Side-chain replacements in an antibody Fv against ClpS

The starting design is an antibody Fv that sits across a mostly helical face of ClpS, the bacterial adapter protein of the ATP-dependent Clp protease. No experiment stands behind what follows: every structure and binding outcome is computed.

Target sequence: MPDDTPTQRQEDDTEFESELPTVVAPKVALVFHDDPETPADFVLHLLERFCGQDETRAREIVRRLADKGQAVAGEFNQAVGRIKLGQVQEAARGKYPFRATLEPLD

Starting design: VH: QVQLQESGPGLVKPSQTLSLTCTVSGYSITGANSWNWIRQHPGKGLEWIGYINSNGFTNYNPSLKSRVTISRDTSKNQFSLKLSSVTAADTAVYYCAREGSGSGYWGQGTLVTVSS VL: DVVMTQSPLSLPVTLGQPASISCRSSQSDLSSLLFGKPEWFQQRPGQSPRLLIYGVSNRASGVPDRFSGSGSGTDFTLKISRVEAEDVGVYYCYQQGFRLDTFGQGTKLEIK

Structure prediction before any mutation:
């Protein structure tokens, strides 16, 4: 986890744990997959509500999804990625055949 | 395990800013959930105010949007509500809540009275 | 914007009798503006709200089987098969949406 500390990390009181917010844990890509039934605007809404994308970035991702058959919706640490996957799947459950997956990064 | 607790002044004067903080324990507010403010006027129903999500993006009830700011302090695992230019009509019990399954993750609520 | 409209707003019921609460959405449950399906919350006197039903008909953990939900499209119903004293409170339908989360007005259930 956190321990490639810069030797210059001399905080006034706490040393090792203050690094956690800035340490990038192993990341996964949340990947959306295209299908003929899920509306594009629903995908835009998922990207904005759950994946941290603003409208401009979300539209780009939707365009890429249509063009390439899949697109990265966001990059998250593994624990967060699993929760985001669950959220987008639940948002579509019983409504659309929407599909997303988590893919390792590095 | 997850607990939410509202704090802040219980009395606010008209035209001032109502300011509340929700302290979250047992879960990081930078996780995958949305962190909500909801209020309930005396004898009335629930009104969703808005949320801040795990990435720091906000959405607000259109009826309140011009007066609402929701923010977070990730170092303290807290998120906050500011409602500007309050009147007596803003008197309510204010709840913070985590969105998602197990919606029993609501704070106890705190009454804020707007009065001179 | 999505509006959730409940009826009745006040529901006096005799102990042991059934109760039924309706919720109508201004948008179909298949709308791209909505996430998931409607939920129901219970707020007992003096308490914070708690989830009763999610996904139209699934009971949340610890919710007795006398509570059931149904519906589709724009019309949803919460039923209590036999009202008990502990069921007194206000019931809200709820819908998560793209930029707006919406509660119904609430239905106050009382023992008459």
């Amino acid at each position: 986890m956190p321990d490639d500390t810069p030797t210059q990390r001399q905080e006034d009181d706490t040393e090792f744990e203050s690094e956690l917010p800035t340490v990038v844990a192993p990341k996964v890509a949340l990947v959306f997959h295209d299908d003929p039934e899920t509306p594009a605007d629903f995908v835009l809404h998922l990207l904005e509500r759950f994946c941290g994308q603003d409208e401009t970035r979300a539209r780009e991702i939707v365009r890429r999804l249509a063009d390439k058959g899949q697109a990265v919706a966001g990059e998250f640490n593994q624990a967060v990625g699993r929760i985001k996957l669950g959220q987008v799947q639940e948002a579509a459950r019983g409504k659309y055949p929407f599909r997303a997956t988590l893919e390792p990064l590095d | 395990q997850v607990q939410l607790q509202e704090s802040g002044p219980g009395l606010v004067k008209p035209s001032q800013t109502l300011s509340l903080t929700c302290t979250v324990s047992g879960y990081s507010i930078t996780g995958a959930n949305s962190w909500n403010w909801i209020r309930q006027h005396p004898g009335k129903g629930l009104e969703w105010i808005g949320y801040i999500n795990s990435n720091g993006f906000t959405n607000y009830n259109p009826s309140l949007k011009s007066r609402v700011t929701i923010s977070r302090d990730t170092s303290k695992n807290q998120f906050s509500l500011k409602l500007s230019s309050v009147t007596a009509a803003d008197t309510a019990v204010y709840y913070c809540a985590r969105e998602g399954s197990g919606s029993g993750y609501w704070g106890q609520g705190t009454l804020v009275t707007v009065s001179s | 914007d999505v509006v959730m409209t409940q009826s009745p707003l006040s529901l006096p019921v005799t102990l042991g009798q059934p109760a039924s609460i309706s919720c109508r959405s201004s948008q179909s449950d298949l709308s791209s503006l909505l996430f998931g399906k409607p939920e129901w919350f219970q707020q007992r006197p003096g308490q914070s709200p708690r989830l009763l039903i999610y996904g139209v008909s699934n009971r949340a953990s610890g919710v007795p089987d006398r509570f059931s939900g149904s519906g589709s499209g724009t019309d949803f119903t919460l039923k209590i098969s036999r009202v008990e004293a502990e069921d007194v409170g206000v019931y809200y339908c709820y819908q998560q949406g793209f930029r707006l989360d919406t509660f119904g007005q609430g239905t106050k259930l009382e023992i008459k």

Numbering runs sequentially along each chain rather than following an antibody scheme. Binder residues are marked heavy-chain or light-chain, and all others belong to ClpS.

Arg49 lies at the centre of the interface, forming salt bridges with heavy-chain Glu99 and light-chain Asp101 and a hydrogen bond with heavy-chain Tyr51. CDR-L1 covers Phe42 and His45 and reaches the loop around Lys95, while CDR-L3 meets Glu48. CDR-H2 lies along Gly52 and Gln53, and CDR-H1 rests on Ile83 and Lys84. Each trial modifies the best design so far, called the template.

Trial 1, heavy-chain p.Asn55Leu with light-chain p.Ser32Tyr/p.Asp101Gln, is flagged as sharply down in predicted affinity. The variant has no reliable placement on ClpS. In the template, heavy-chain Asn55 rests on Gly52, and light-chain Ser32 hydrogen-bonds to Asp41 and His45. Tyrosine may be too bulky for that serine's spot, and glutamine removes a negative charge beside Arg49, but the effects cannot be separated.

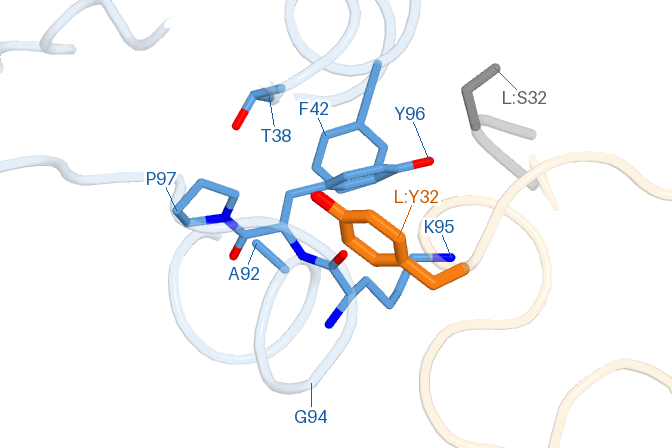
Light-chain p.Ser32Tyr laid onto the template's pose near Phe42, Lys95 and Tyr96, with the old side chain gray, the new one orange and target residues blue. In every panel, a dashed line is a polar contact in that particular model; the text goes by what most predictions agree on, which may be fewer bonds.

In trial 2, the variant heavy-chain p.Tyr27Met/p.Asn55Ile with light-chain p.Phe98Met has a predicted affinity far below the template's. Again no dependable pose emerges. Heavy-chain Tyr27 only grazes Ile83, whereas light-chain Phe98 lies against His45 and Glu48. Trading that flat ring for a flexible methionine could be costly, as could putting a branched hydrocarbon beside Gly52.

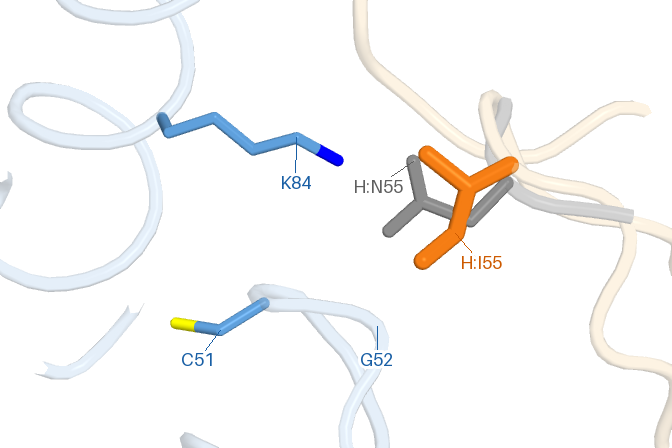
Heavy-chain p.Asn55Ile laid onto the template's pose, with Cys51, Gly52 and Lys84.

The change in trial 3 is heavy-chain p.Ser34Gly/p.Phe57Tyr with light-chain p.Leu34Phe, and the modelled hold on ClpS gets tighter. Heavy-chain Tyr57 keeps the ring's contact with Gln53 and extends it to Asp54, a polar patch that should suit a hydroxyl. Heavy-chain Gly34 gives up only a faint touch on Arg49, and light-chain Phe34 loses its predecessor's backbone hydrogen bond to Lys95.

The Fv also shifts. CDR-L1 loosens on Lys95, while heavy-chain Asn53 settles onto Gly52 and hydrogen-bonds to the backbone of Glu48 and Gln53. A better-seated CDR-H2 may explain the gain, though no single replacement can claim it. All three are carried into the new template.

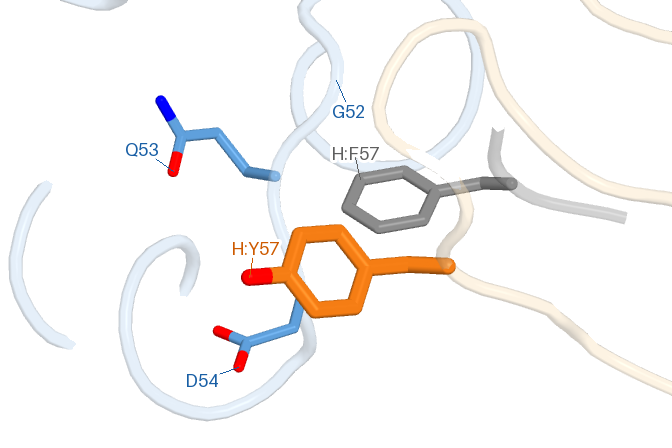
Heavy-chain p.Phe57Tyr beside Gly52, Gln53 and Asp54.

Trial 4, heavy-chain p.Ser101Ile, comes out with predicted affinity up. The serine in CDR-H3 hardly reaches Glu90. With a shift in pose, isoleucine fits against Phe50, Gln87, Glu90 and Ala91, and its backbone hydrogen-bonds to Gln87. Phe50, Ala91 and the carbon stems of the polar residues offer a greasy surface that serine is too small to cover, so burying it is the likely benefit. This variant becomes the template.

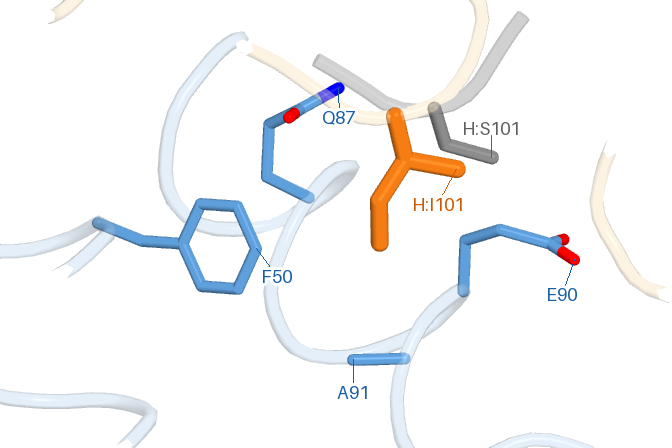
Heavy-chain p.Ser101Ile among Phe50, Gln87, Glu90 and Ala91.

For trial 5's variant, heavy-chain p.Tyr51Phe, computed affinity falls far below the template's. The ring still lies against Arg49, but the pose moves, and the hydrogen bonds from heavy-chain Asn59 to Glu48 and heavy-chain Ile101 to Gln87 disappear. The hydroxyl has no hydrogen bond to ClpS in the current template, so direct contacts do not explain its importance. It may help organize this polar part of the binding site.

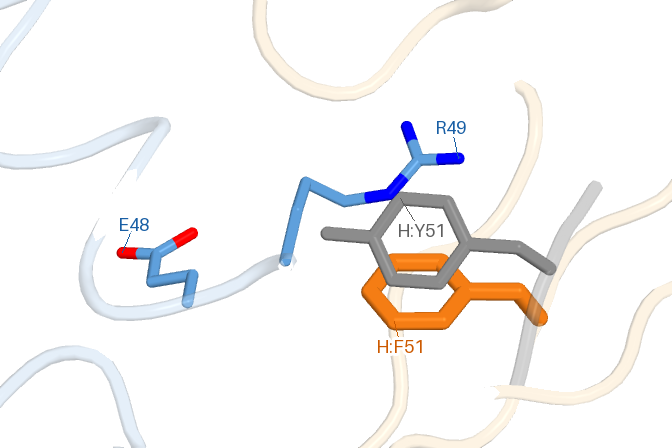
Heavy-chain p.Tyr51Phe next to Glu48 and Arg49.

Trial 6 makes the change heavy-chain p.Ser54Pro, and the expected grip is much looser. The serine hydrogen-bonds to Lys84, while the proline variant finds no convincing pose. Proline has neither a hydroxyl nor a backbone NH and restricts the loop's shape, so it could both remove that bond and distort CDR-H2.

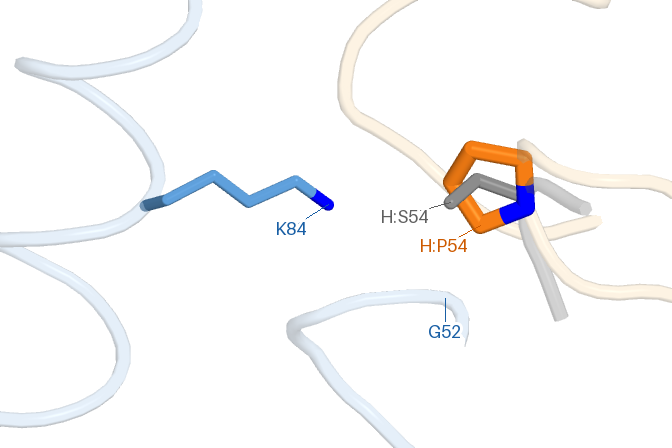
Heavy-chain p.Ser54Pro with Gly52 and Lys84.

Trial 7, heavy-chain p.Ile101Leu, registers as down in predicted affinity. Leucine still touches Gln87 and Glu90 but loses Phe50, Ala91 and the backbone hydrogen bond. The shifted pose adds contacts elsewhere, including a hydrogen bond from heavy-chain Asn36 to Arg49, without making up the difference. Since these side chains are isomers, shape seems to matter here: isoleucine branches closer to the backbone and apparently fits the recess better.

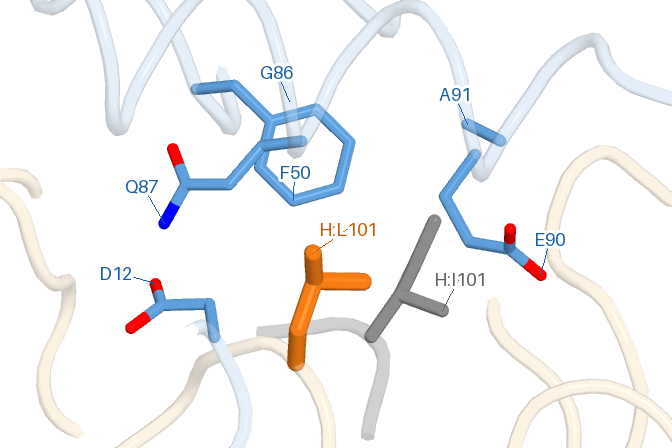
Heavy-chain p.Ile101Leu with Phe50, Gln87, Glu90 and Ala91.

The variant in trial 8, light-chain p.Phe35Ser/p.Asn58Phe/p.Arg99Ile, shows greatly decreased modelled affinity relative to the template. It cannot be placed with confidence. Light-chain Phe35 normally covers Asp41, Phe42 and His45, and light-chain Arg99 pairs with Glu48 and Glu55, despite the like charge of Arg59 nearby. Serine gives up the aromatic cover and isoleucine the charge pairing. Either seems a likelier cause than replacing light-chain Asn58, which just brushes Glu90 and Arg93.

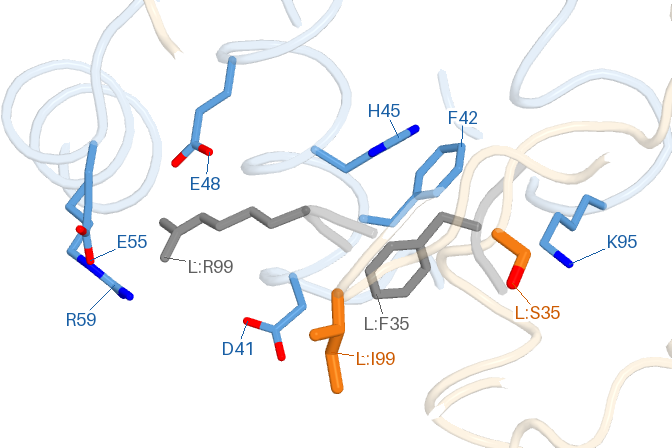
Light-chain p.Phe35Ser/p.Arg99Ile laid onto the template's pose, with Asp41, Phe42, His45, Glu48, Glu55 and Arg59.

With the change in trial 9, light-chain p.Gln96Leu, the predicted hold becomes far weaker. The glutamine in CDR-L3 lies against His45 and Arg49 and hydrogen-bonds to both. Leucine is similar in size but has no polar tip, and it merely skims Arg49 and Phe50. The Fv shifts, regaining some starting contacts while heavy-chain Asn53 loses its hold around Gly52. This central position appears to need hydrogen bonding as well as bulk.

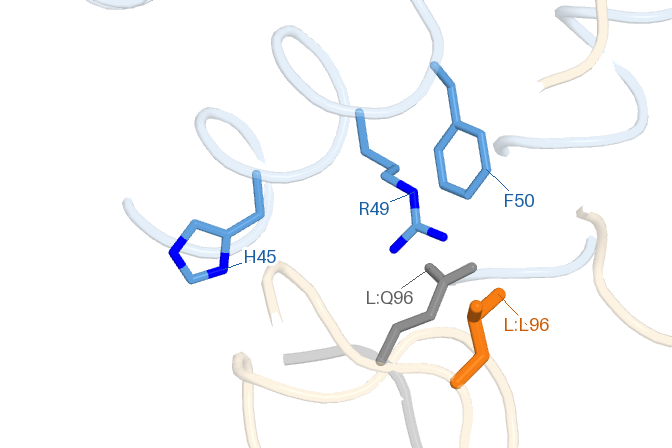
Light-chain p.Gln96Leu beside His45, Arg49 and Phe50.

Trial 10, heavy-chain p.Tyr57Leu, is marked steeply down in computed affinity. The tyrosine spreads over Gln53 and Asp54, and with leucine there is no trustworthy pose. Both phenylalanine and tyrosine sit against this loop in well-defined complexes, which suggests that a flat aromatic face matters more than hydrophobicity alone.

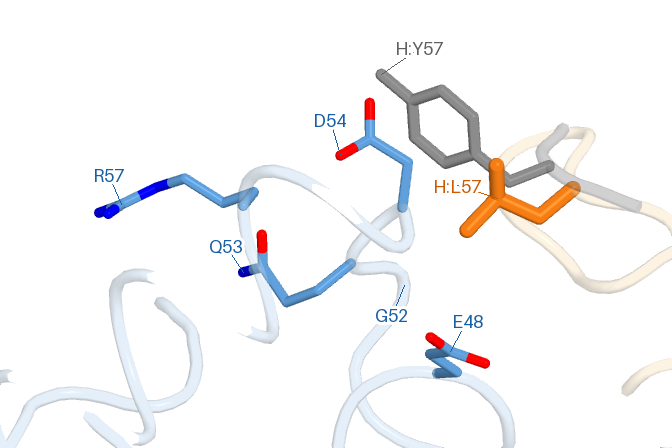
Heavy-chain p.Tyr57Leu near Glu48, Gly52, Gln53, Asp54 and Arg57.

In trial 11, the variant heavy-chain p.Ala32Arg/p.Ser54Tyr with light-chain p.Gln96Asn has much lower predicted affinity than the template. Its position on ClpS is unresolved. Heavy-chain Ala32 and Ser54 are small residues that hydrogen-bond to Lys84, the alanine through its backbone. Larger ones could crowd that helix, and arginine brings a like charge. Light-chain Asn96 keeps an amide but may be too short to span His45 and Arg49.

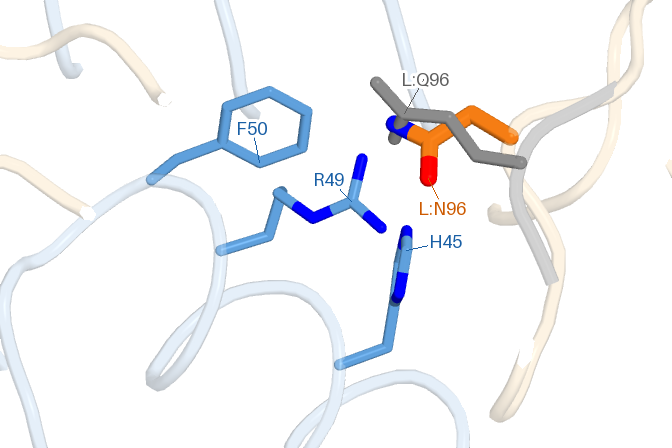
Light-chain p.Gln96Asn laid onto the template's pose, with His45, Arg49 and Phe50.

Trial 12's change is heavy-chain p.Tyr51Phe/p.Ile101Leu with light-chain p.Phe35Trp, and the modelled grip loosens greatly. Heavy-chain Phe51 stays on Arg49, and heavy-chain Leu101 again misses Phe50 and Ala91. Light-chain Trp35 keeps Asp41 and Phe42 but loses His45, while CDR-H2 slips from Gly52 and Gln53. Both heavy-chain replacements are already unfavorable alone, so this says little about tryptophan except that it does not rescue them.

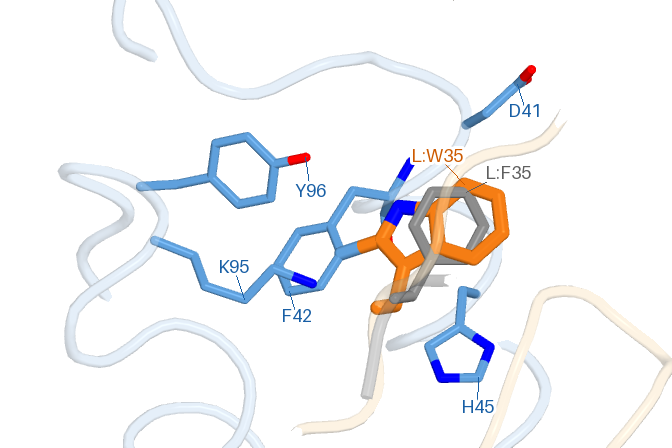
Light-chain p.Phe35Trp, with the template laid onto the variant's pose, near Asp41, Phe42, His45 and Lys95.

Trial 13, heavy-chain p.Glu99Ile, sends predicted affinity a long way down. The glutamate in CDR-H3 lies alongside Arg49 and forms a salt bridge with it. Isoleucine makes no consistent contact with ClpS, and the Fv adopts a different pose. Enclosing an arginine is costly without a countercharge, so this acid probably helps anchor the whole arrangement.

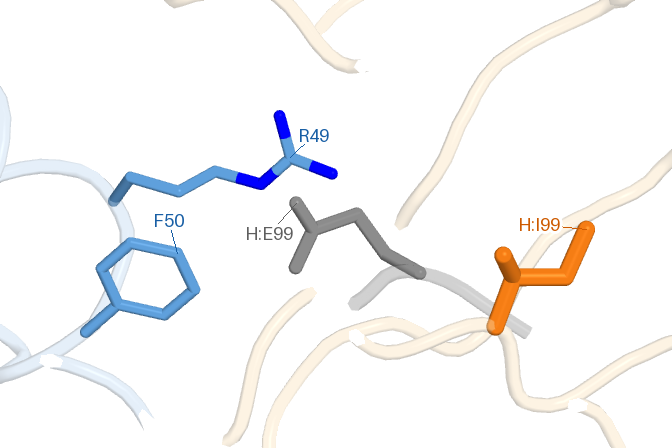
Heavy-chain p.Glu99Ile with Arg49 and Phe50.

The trial 14 variant, light-chain p.Asp101His, has a computed affinity far lower than the template's. The aspartate is Arg49's other acidic partner, and without it no credible pose is found. Histidine is bulkier and, like the glutamine tried here in trial 1, lacks the negative charge. The inference is that heavy-chain Glu99 alone cannot satisfy this arginine.

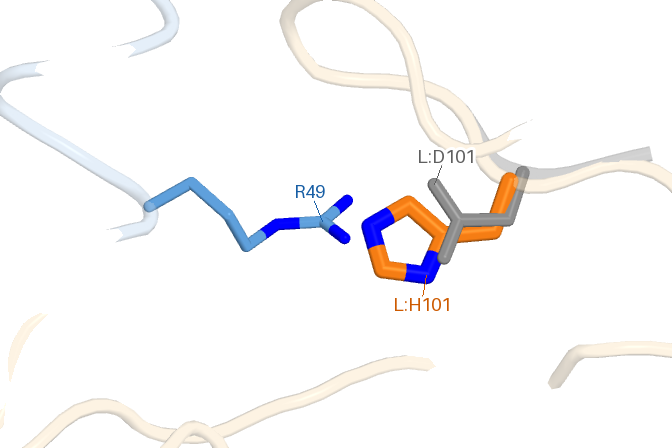
Light-chain p.Asp101His laid onto the template's pose beside Arg49.

The change in trial 15, heavy-chain p.Thr30Asn/p.Ala32Val/p.Asn59His, leaves the expected hold much looser. Heavy-chain position 30 has no lasting target contact either way. Heavy-chain Val32 adds packing against Val80 and Lys84, and heavy-chain His59 keeps the hydrogen bond to Glu48 while reaching Glu55. Heavy-chain Ile101 does lose its backbone bond to Gln87, but the contacts hardly account for so large a drop. Touching more of the target is no guarantee of a better prediction.

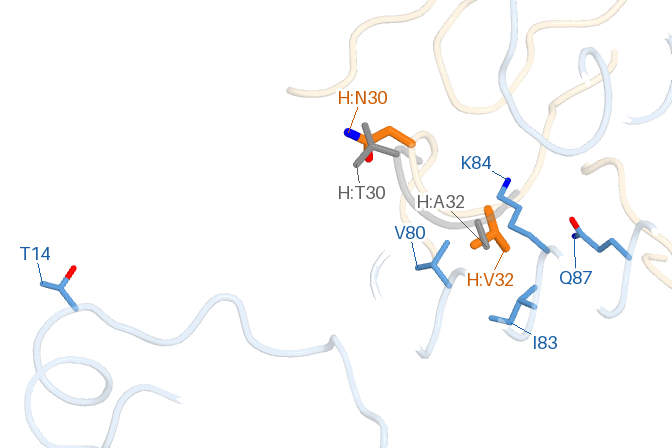
Heavy-chain p.Thr30Asn/p.Ala32Val near Val80, Ile83, Lys84 and Gln87.

Trial 16, heavy-chain p.Tyr27Thr/p.Gly31His with light-chain p.Phe98Ile, is flagged as far down in predicted affinity. No well-defined pose results. The two heavy-chain residues have only marginal contacts in the template, though replacing them could reshape CDR-H1. Light-chain Phe98 rests on Leu44 and His45, where isoleucine offers no flat face. As in trial 2, that ring and heavy-chain Tyr27 go together, so neither loss can be singled out.

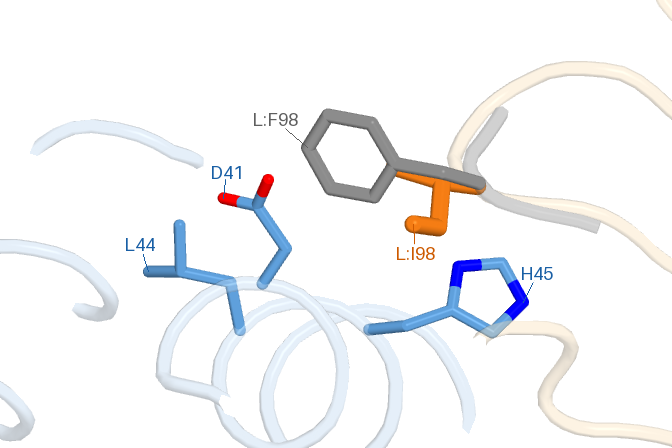
Light-chain p.Phe98Ile with Asp41, Leu44 and His45.

In trial 17, the variant heavy-chain p.Asn55Ile with light-chain p.Lys37Asn/p.Tyr54Lys has decreased modelled affinity relative to the template. Heavy-chain Ile55 lies along Gly52, Gln53 and Asp54 but cannot make the asparagine's hydrogen bond to the Gly52 backbone. Light-chain Asn37 keeps the bonds to the backbone of Glu90 and Arg93 and avoids the like charge of Arg93, yet gives up the salt bridge with Glu90. Light-chain position 54, in the framework, has no regular contact before or after. The pose shifts and heavy-chain Ser54 lets go of Lys84, so lost polar pairings plausibly outweigh the added packing.

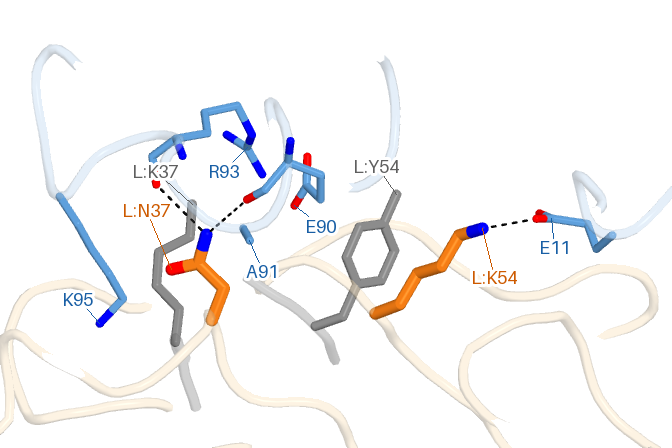
Light-chain p.Lys37Asn/p.Tyr54Lys near Glu90, Ala91, Arg93 and Lys95.

The best design overall is the template from trial 4, carrying heavy-chain p.Ser34Gly/p.Phe57Tyr/p.Ser101Ile and light-chain p.Leu34Phe. Its interface is modelled with confidence, and it is predicted to bind far better than the starting design.

Final design: VH: QVQLQESGPGLVKPSQTLSLTCTVSGYSITGANGWNWIRQHPGKGLEWIGYINSNGYTNYNPSLKSRVTISRDTSKNQFSLKLSSVTAADTAVYYCAREGIGSGYWGQGTLVTVSS VL: DVVMTQSPLSLPVTLGQPASISCRSSQSDLSSLFFGKPEWFQQRPGQSPRLLIYGVSNRASGVPDRFSGSGSGTDFTLKISRVEAEDVGVYYCYQQGFRLDTFGQGTKLEIK

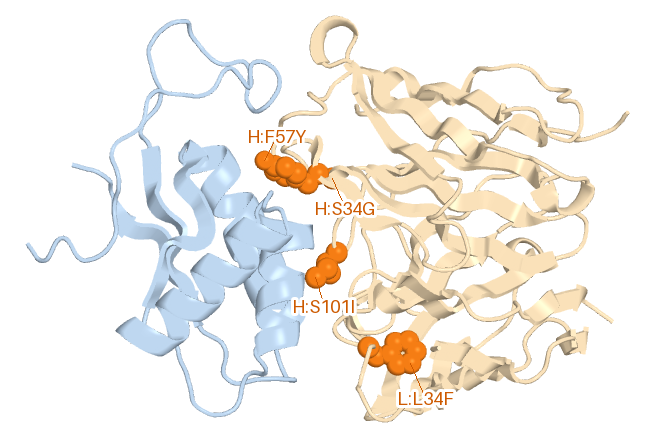
The whole final complex, with ClpS pale blue, the Fv pale orange and the side chains that differ from the start as orange spheres.

Against this face of ClpS, the predictions favor a polar cradle for Arg49: acids at heavy-chain 99 and light-chain 101, glutamine at light-chain 96 and tyrosine at heavy-chain 51. Beside it, they favor isoleucine over serine or leucine at heavy-chain 101, against Phe50 and Ala91. The Gly52 to Asp54 loop is best met by an aromatic ring at heavy-chain 57 with hydrogen-bonding asparagines nearby, and Lys84 by serine at heavy-chain 54.

With less certainty, since they were only replaced in combinations, the predictions also favor phenylalanines at light-chain 35 and 98 around His45, arginine at light-chain 99 for Glu48 and Glu55, lysine at light-chain 37 for Glu90, and a small residue at heavy-chain 32. What they disfavor is removing a countercharge from Arg49, putting proline at heavy-chain 54, and trading the central hydrogen-bonding groups or flat rings for aliphatic bulk.